The target was a VOC domain-containing protein from diatoms (Bacillariophyta). Its site comprised a largely hydrophobic helical stretch near the N-terminus and a β-strand farther along the chain.

Target sequence: MASIILKSVLQRMSHIILRVGGNGTARTISAVSSSITHQHLSTEVPLRFSSSWFASARRTFASNSTKPFQVLGLQQIAIGSLDNSSLSHLWCDIFGVSKIGNFKSEKENVDEDILRLGKEGSPHAVEIDLMMPIDPEKSPKVHVPSLNHIGLWVDDLPAAVEWMANQGVRFTPGGIRKGAAGHDVTFIHPKGNEKSPIGGGGVLIELVQAPQNVIDALS

The starting design was a 92-residue minibinder with one helix and five strands.

Starting sequence: SEEAAEVQFTQDLLNALADAFKKIMKEEYGREVVIETSKWDAEKRTLAVDAVVKGDTEEENINLHVVFYYNKDDEVLIYVNGKLELKLKVYR

The two are predicted to dock like this:
Amino acid sequence: MASIILKSVLQRMSHIILRVGGNGTARTISAVSSSITHQHLSTEVPLRFSSSWFASARRTFASNSTKPFQVLGLQQIAIGSLDNSSLSHLWCDIFGVSKIGNFKSEKENVDEDILRLGKEGSPHAVEIDLMMPIDPEKSPKVHVPSLNHIGLWVDDLPAAVEWMANQGVRFTPGGIRKGAAGHDVTFIHPKGNEKSPIGGGGVLIELVQAPQNVIDALS
Amino acid sequence: SEEAAEVQFTQDLLNALADAFKKIMKEEYGREVVIETSKWDAEKRTLAVDAVVKGDTEEENINLHVVFYYNKDDEVLIYVNGKLELKLKVYR
Repeated sequence: MASIILKSVLQRMSHIILRVGGNGTARTISAVSSSITHQHLSTEVPLRFSSSWFASARRTFASNSTKPFQVLGLQQIAIGSLDNSSLSHLWCDIFGVSKIGNFKSEKENVDEDILRLGKEGSPHAVEIDLMMPIDPEKSPKVHVPSLNHIGLWVDDLPAAVEWMANQGVRFTPGGIRKGAAGHDVTFIHPKGNEKSPIGGGGVLIELVQAPQNVIDALS
Repeated sequence: SEEAAEVQFTQDLLNALADAFKKIMKEEYGREVVIETSKWDAEKRTLAVDAVVKGDTEEENINLHVVFYYNKDDEVLIYVNGKLELKLKVYR
């Protein structure tokens, strides 16, 4: 039933004429099906492998720290606004920062442009997210506060989370999971509670597992 | 720049195809499509969409993961739940 309808829609799209363009001049584009060889998409999201064993072995003694991890630097800044036109103009046109993607989620009530501050591939690059609510009357209110969250590189995320939890840091539900960019992430809650009294002081804080090139450059 | 214009064209093209899929499903087949997430990636040249095709009941809803990929040969490859289902040659 659904397979039949899906095939019919795809057949209907096999010869299609589109208007493409949003920046003042729309273009008419035609697209016509061509022969396909049935091929599986060979690279889906890879299975995650924990590196906790190797991360523990990589911890150095140079710092003489009792902490089993290091916060390496800023990974992202997320800025919320009801109307991103002024922010987009400032960041993309005046600053000249590259837009590298967009993410939209009804569940998270967010439409965000994703920018890269810095060179592509650089471990020093910082992601800038310009966020809008899809529906400003609906929760979550991604524009309040305007500093929606920050993200921090961490060299050993599992070790950091375990140690921080023992210090009384409150994490959001869900534990360590894959983030939008494919790195393991977790979040420190903005507010503590009775059992875990330490929060982010009104700021949502994302902890991001740094890849090896970032660890090497920022350690 | 010419690179920035190509990136914007690609994003607009793939969004237009996703909108066409939704519009055809609703207008010609009577099935509402709810887009739950949409992720554009300029480096990968992909638009990945998680959608629900509404049935008469919630048990009849169909979850789709659709990936639109615009390659360097002016072709859009459309994957549904990981399977290549349609390849379109684009004439600009």

All structures were modelled, and each edit's effect on binding was computed rather than measured. Every candidate was built from and compared with the template, the best design up to that point. Edits always refer to the binder.

The first candidate was W40F/V80I. W40, on strand 1, lay against target G101 and N102, while V80, on strand 4, touched target L6. The pair was predicted to improve binding and became the template. F40 kept the same contacts, including a backbone hydrogen bond to N102, and I80 additionally reached target L10. The larger aliphatic side chain may have fitted the target helix better, though neither edit was tested alone.

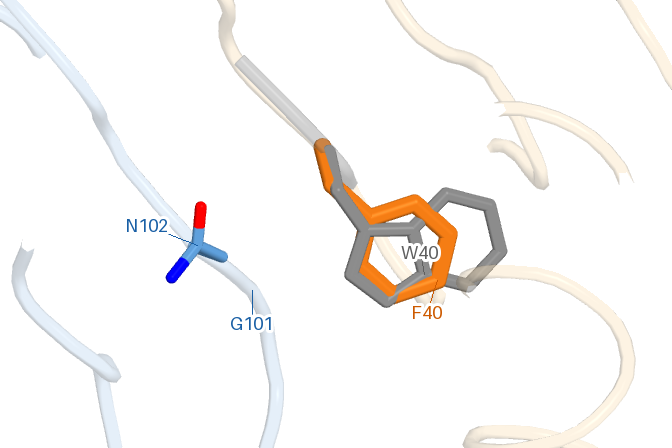
W40F beside target G101 and N102, with the old side chain gray, the new one orange and target residues blue. In every panel, a dashed line is a polar contact in that particular model; only those that persist from model to model count as bonds in the text.

L84Q/E85Y altered strand 5, where L84 touched target Q39 and E85 touched target L10. The change was predicted to be neutral, so the template stayed. Both contacts survived, Y85 reached target H38, and backbone hydrogen bonds formed to target T37 and Q39. These additions brought no evident advantage.

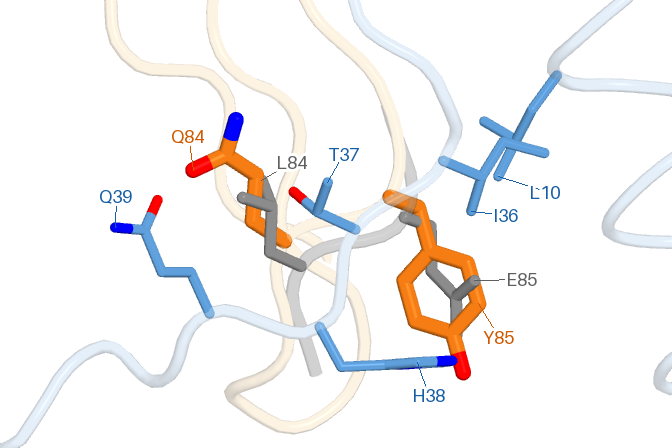
L84Q/E85Y with target L10 and I36 through Q39.

In L17F/I35V, helix residue L17 had rested on target M13 and L18, and I35 of strand 1 had grazed target E106. Predicted binding hardly moved, and the edits were dropped. F17 kept L18 but exchanged M13 for target A31, suggesting that the ring merely redistributed the packing.

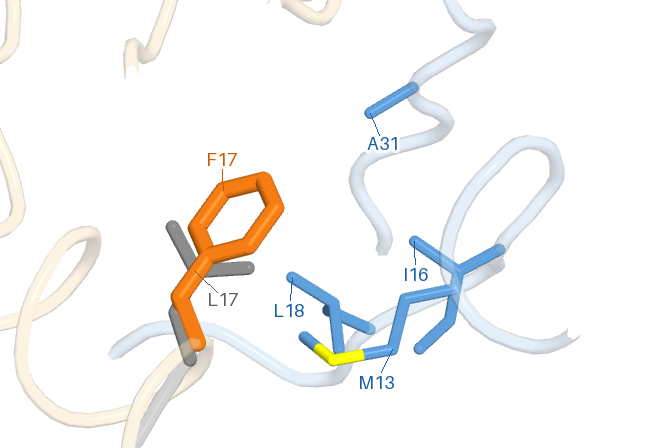
L17F among target M13, I16, L18 and A31.

F40W/L84R restored tryptophan where F40 met target G101 and N102, and replaced the leucine touching target Q39. The predicted effect was negative. W40 made the same contacts as F40, whereas R84 only skimmed target T37 and H38. Lost packing at position 84 or a preference for the smaller ring at 40 could account for this.

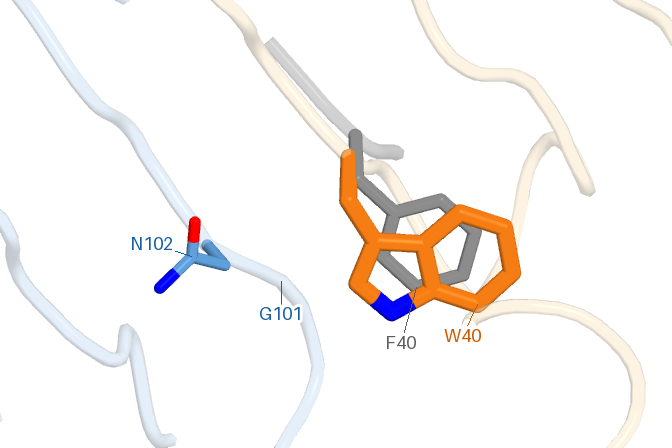
F40W against target G101 and N102.

F40I/A42R changed the same phenylalanine along with loop residue A42, which touched target I100 and shared a backbone hydrogen bond with it. This candidate was computed to be unfavorable. The backbone bonds held, but I40 no longer packed against the target strand. R42 approached the likewise positive target K99, which lost its hydrogen bond to binder Q11. Poorer packing and repulsion were both plausible causes.

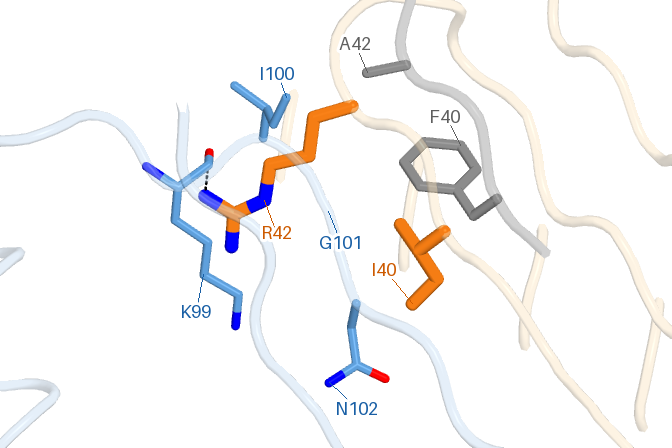
F40I/A42R along target K99 through N102.

Next came L13I/K89R. In the helix, L13 contacted target V20 and I29; on strand 5, K89 contacted target V32. Binding was predicted to be essentially unchanged, and the template was retained. I13 kept only V20, and R89 just brushed target S30 and V32, so the lost contacts probably mattered little.

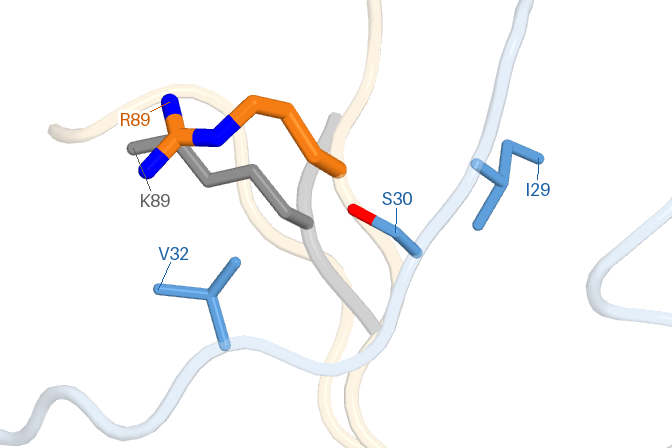
K89R near target I29, S30 and V32.

K39Y/L88R involved both parts of the site. K39 lay on target F103 and hydrogen-bonded to the backbone of target A180, while L88 touched target S14 and A31. The edits were predicted to strengthen binding and were carried into the template. In a shifted pose, Y39 packed against target F103 and I114. R88 hydrogen-bonded to S14 and lay along target I17 and L18, and binder L17, V76 and I78 gained contacts on the target's helical stretch. Tyrosine plausibly suited the hydrophobic patch, while arginine offered both a long nonpolar stem and a polar tip.

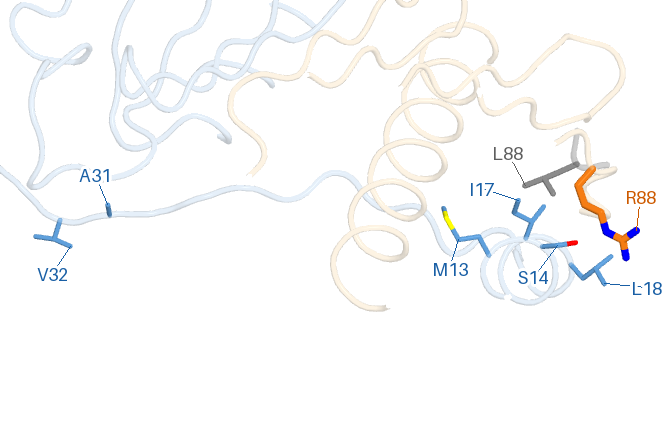
L88R with target M13, S14, I17, L18, A31 and V32.

T37K/F40L edited strand 1, where T37 met target S105 and F40 covered target G101 and N102. It was predicted to be strongly deleterious. No reliable pose emerged, so new contacts could not be assigned. Loss of the aromatic ring would fit the F40I result, but the lysine might also have been responsible.

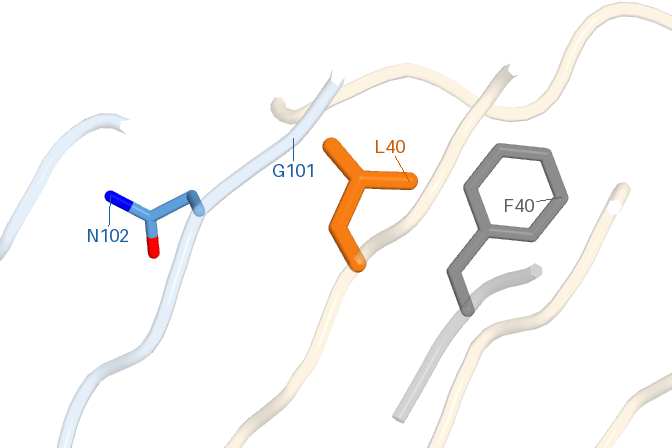
F40L with target G101 and N102.

F21H/V76S replaced a helix residue nestled among target L6, V9 and M13, and a strand 4 residue touching target I17. The pair was predicted to impair binding. The binder adopted a different pose, with H21 against target M13 and I16, and S76 lacking a lasting partner. More polar side chains probably suited this hydrophobic surface less well.

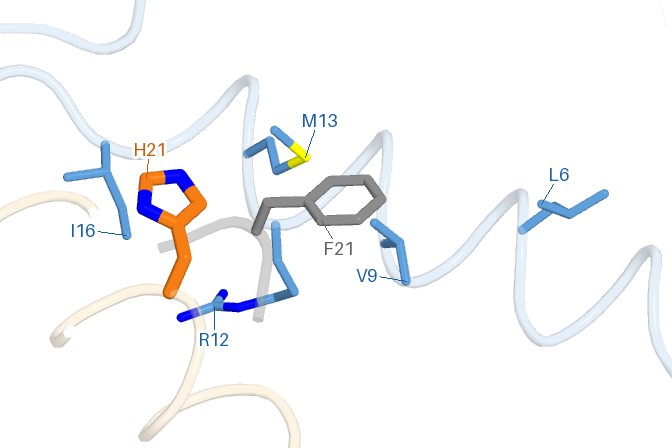
F21H with target L6, V9, R12, M13 and I16.

Q8V/I35R changed two peripheral residues, Q8 lightly touching target K99 and I35 lightly touching target E106. The result was computed to be unfavorable. V8 grazed target G21 and R35 still grazed E106, but the pose shifted, breaking the bond from binder Q11 to K99. The edited residues' own contacts did not explain the decline.

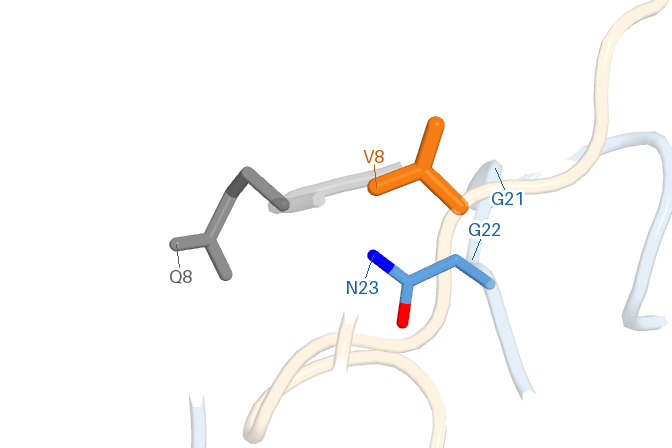
Q8V near target G21, G22 and N23, with the old binder overlaid on the new pose.

For F9Y/D12N, neither original helix residue had a persistent target contact in the template. The predicted effect was neutral, and the edits were not kept. Y9 and N12 also stayed unengaged despite a shift in pose, which probably explained the tolerance.

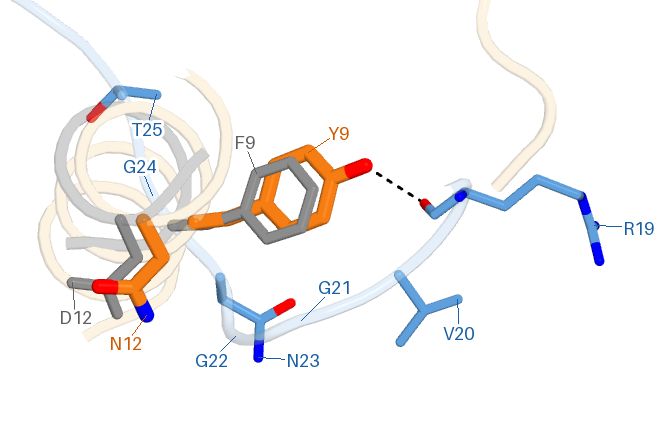
F9Y/D12N near target R19 through T25.

S38V/R88L replaced S38, whose backbone paired with target K104, and the arginine spanning target S14, I17 and L18. Binding was predicted to weaken. V38 preserved the pairing, but L88 returned to target S14 and A31 without the hydrogen bond. The pose shifted, and the contacts gained earlier by binder L17, V76 and I78 vanished. This reversal supported a role for R88, without isolating it.

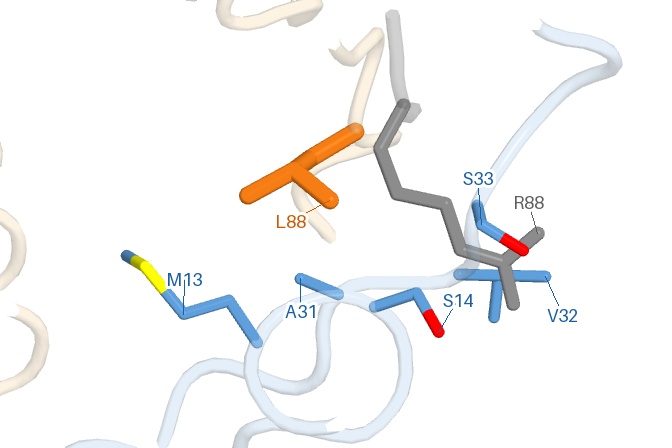
R88L with target M13, S14 and A31 through S33, the old binder superimposed on the new pose.

In V53M/I78E, V53 of strand 2 had no stable target contact, whereas I78 of strand 4 sat against target L10 and M13. The predicted effect was sharply negative. The binder could not be placed with confidence. Burying a carboxylate against two hydrophobic residues was the likeliest problem, although M53 might have disturbed the binder's fold.

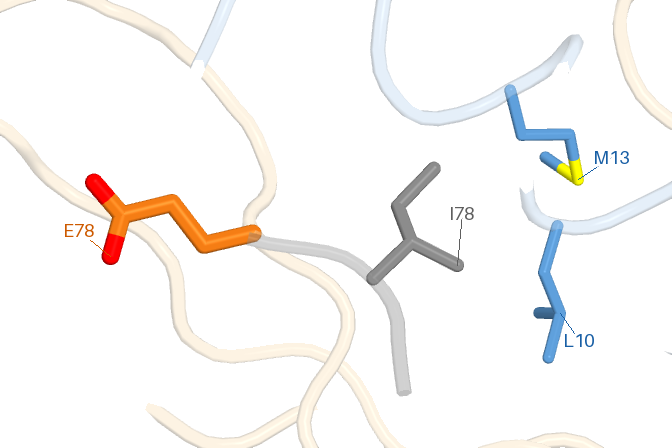
I78E beside target L10 and M13.

F21W/F68L enlarged the ring facing target L6, V9 and M13, and changed a strand 3 residue that just reached M13. It was predicted to be neutral, leaving the template in place. In a different pose, W21 touched target M13 and I17 and hydrogen-bonded to target S14, while L68 had no consistent partner. A large hydrophobic ring apparently could find compensating contacts.

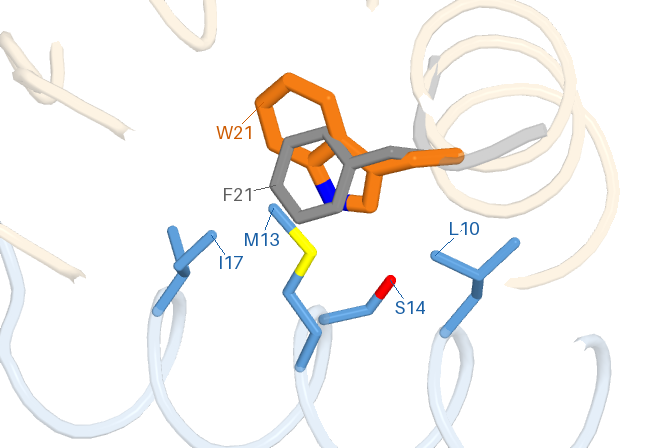
F21W with target L10, M13, S14 and I17, the old binder overlaid on the new pose.

S38Y/A42F put rings at two small residues whose backbones bonded to target K104 and I100, respectively. This was predicted to impair binding. Both bonds persisted, Y38 leaned on K104, and F42 spread over target K99 through N102. However, the pose shifted, binder F40 lost its packing and binder Q11 lost its hydrogen bond. The added bulk may have displaced more useful contacts.

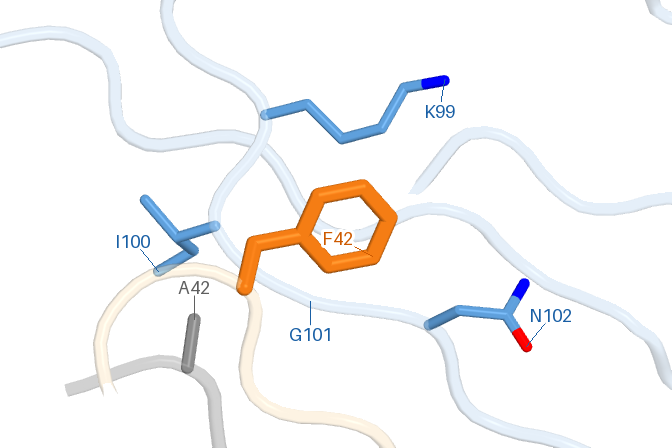
A42F along target K99 through N102.

D12M/F21K altered the unengaged D12 and the ring seated on target L6, V9 and M13. The pair was computed to be highly unfavorable. Neither new residue held a target contact, and in the shifted pose binder Y29 lost touch with V9. Replacing a hydrophobic anchor with a charge was the probable cause.

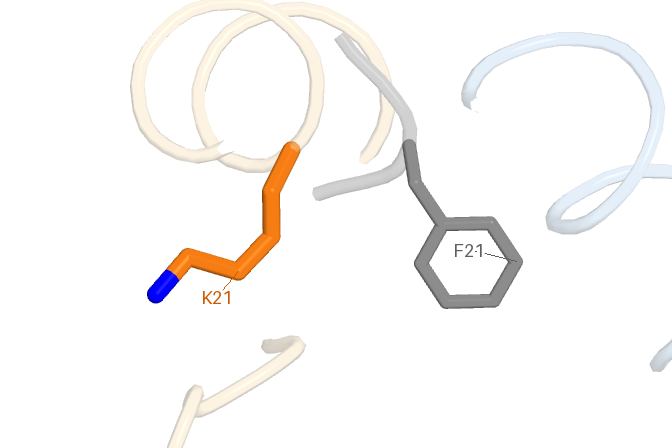
F21K, with the old binder superimposed on the new pose.

A42P/E85K changed the alanine bonded to target I100 and the glutamate touching target L10. Binding was predicted to weaken greatly. K85 still touched L10, and P42 touched target I100 and G101, but the backbone hydrogen bond disappeared and the pose moved. Proline has no amide hydrogen and restricts the backbone, so it likely disrupted the end of the strand pairing.

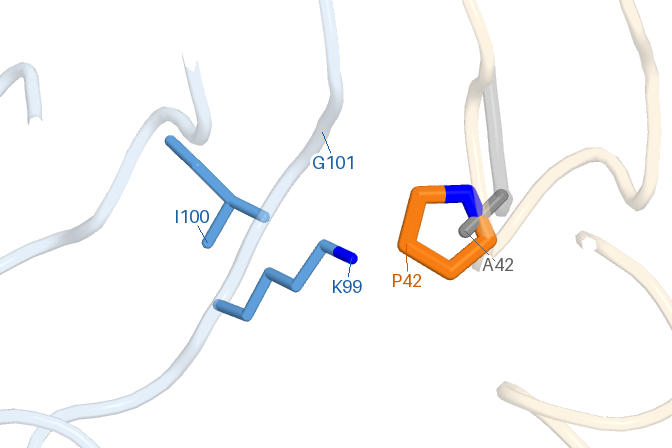
A42P beside target K99, I100 and G101.

The best design overall was K39Y/W40F/V80I/L88R. It was predicted to bind far better than the starting design, with a confidently modelled interface.

Final sequence: SEEAAEVQFTQDLLNALADAFKKIMKEEYGREVVIETSYFDAEKRTLAVDAVVKGDTEEENINLHVVFYYNKDDEVLIYINGKLELKRKVYR

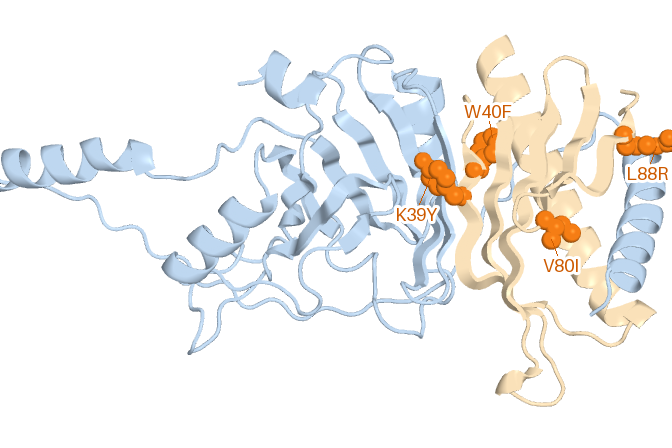
The final complex, with the target pale blue, the binder pale orange and side chains that differ from the start as orange spheres.

The predictions favored a binder that held two surfaces at once. Against the target's helical stretch, they favored hydrophobic side chains at binder L17, F21, I24, M25, Y29, V76, I78 and I80, with a large nonpolar ring at position 21. Polar contacts bordered this patch: binder E28 formed a salt bridge with target R12, and binder R88 hydrogen-bonded to target S14.

Along the target strand, they favored backbone pairing through binder positions 36, 38, 40 and 42, with tyrosine at 39, phenylalanine at 40 and small residues at 38 and 42. They disfavored polar or charged replacements at 21, 76 and 78, aliphatic residues at 40, and arginine, phenylalanine or proline at 42. Because the edits came in pairs, each single-position preference remained an inference.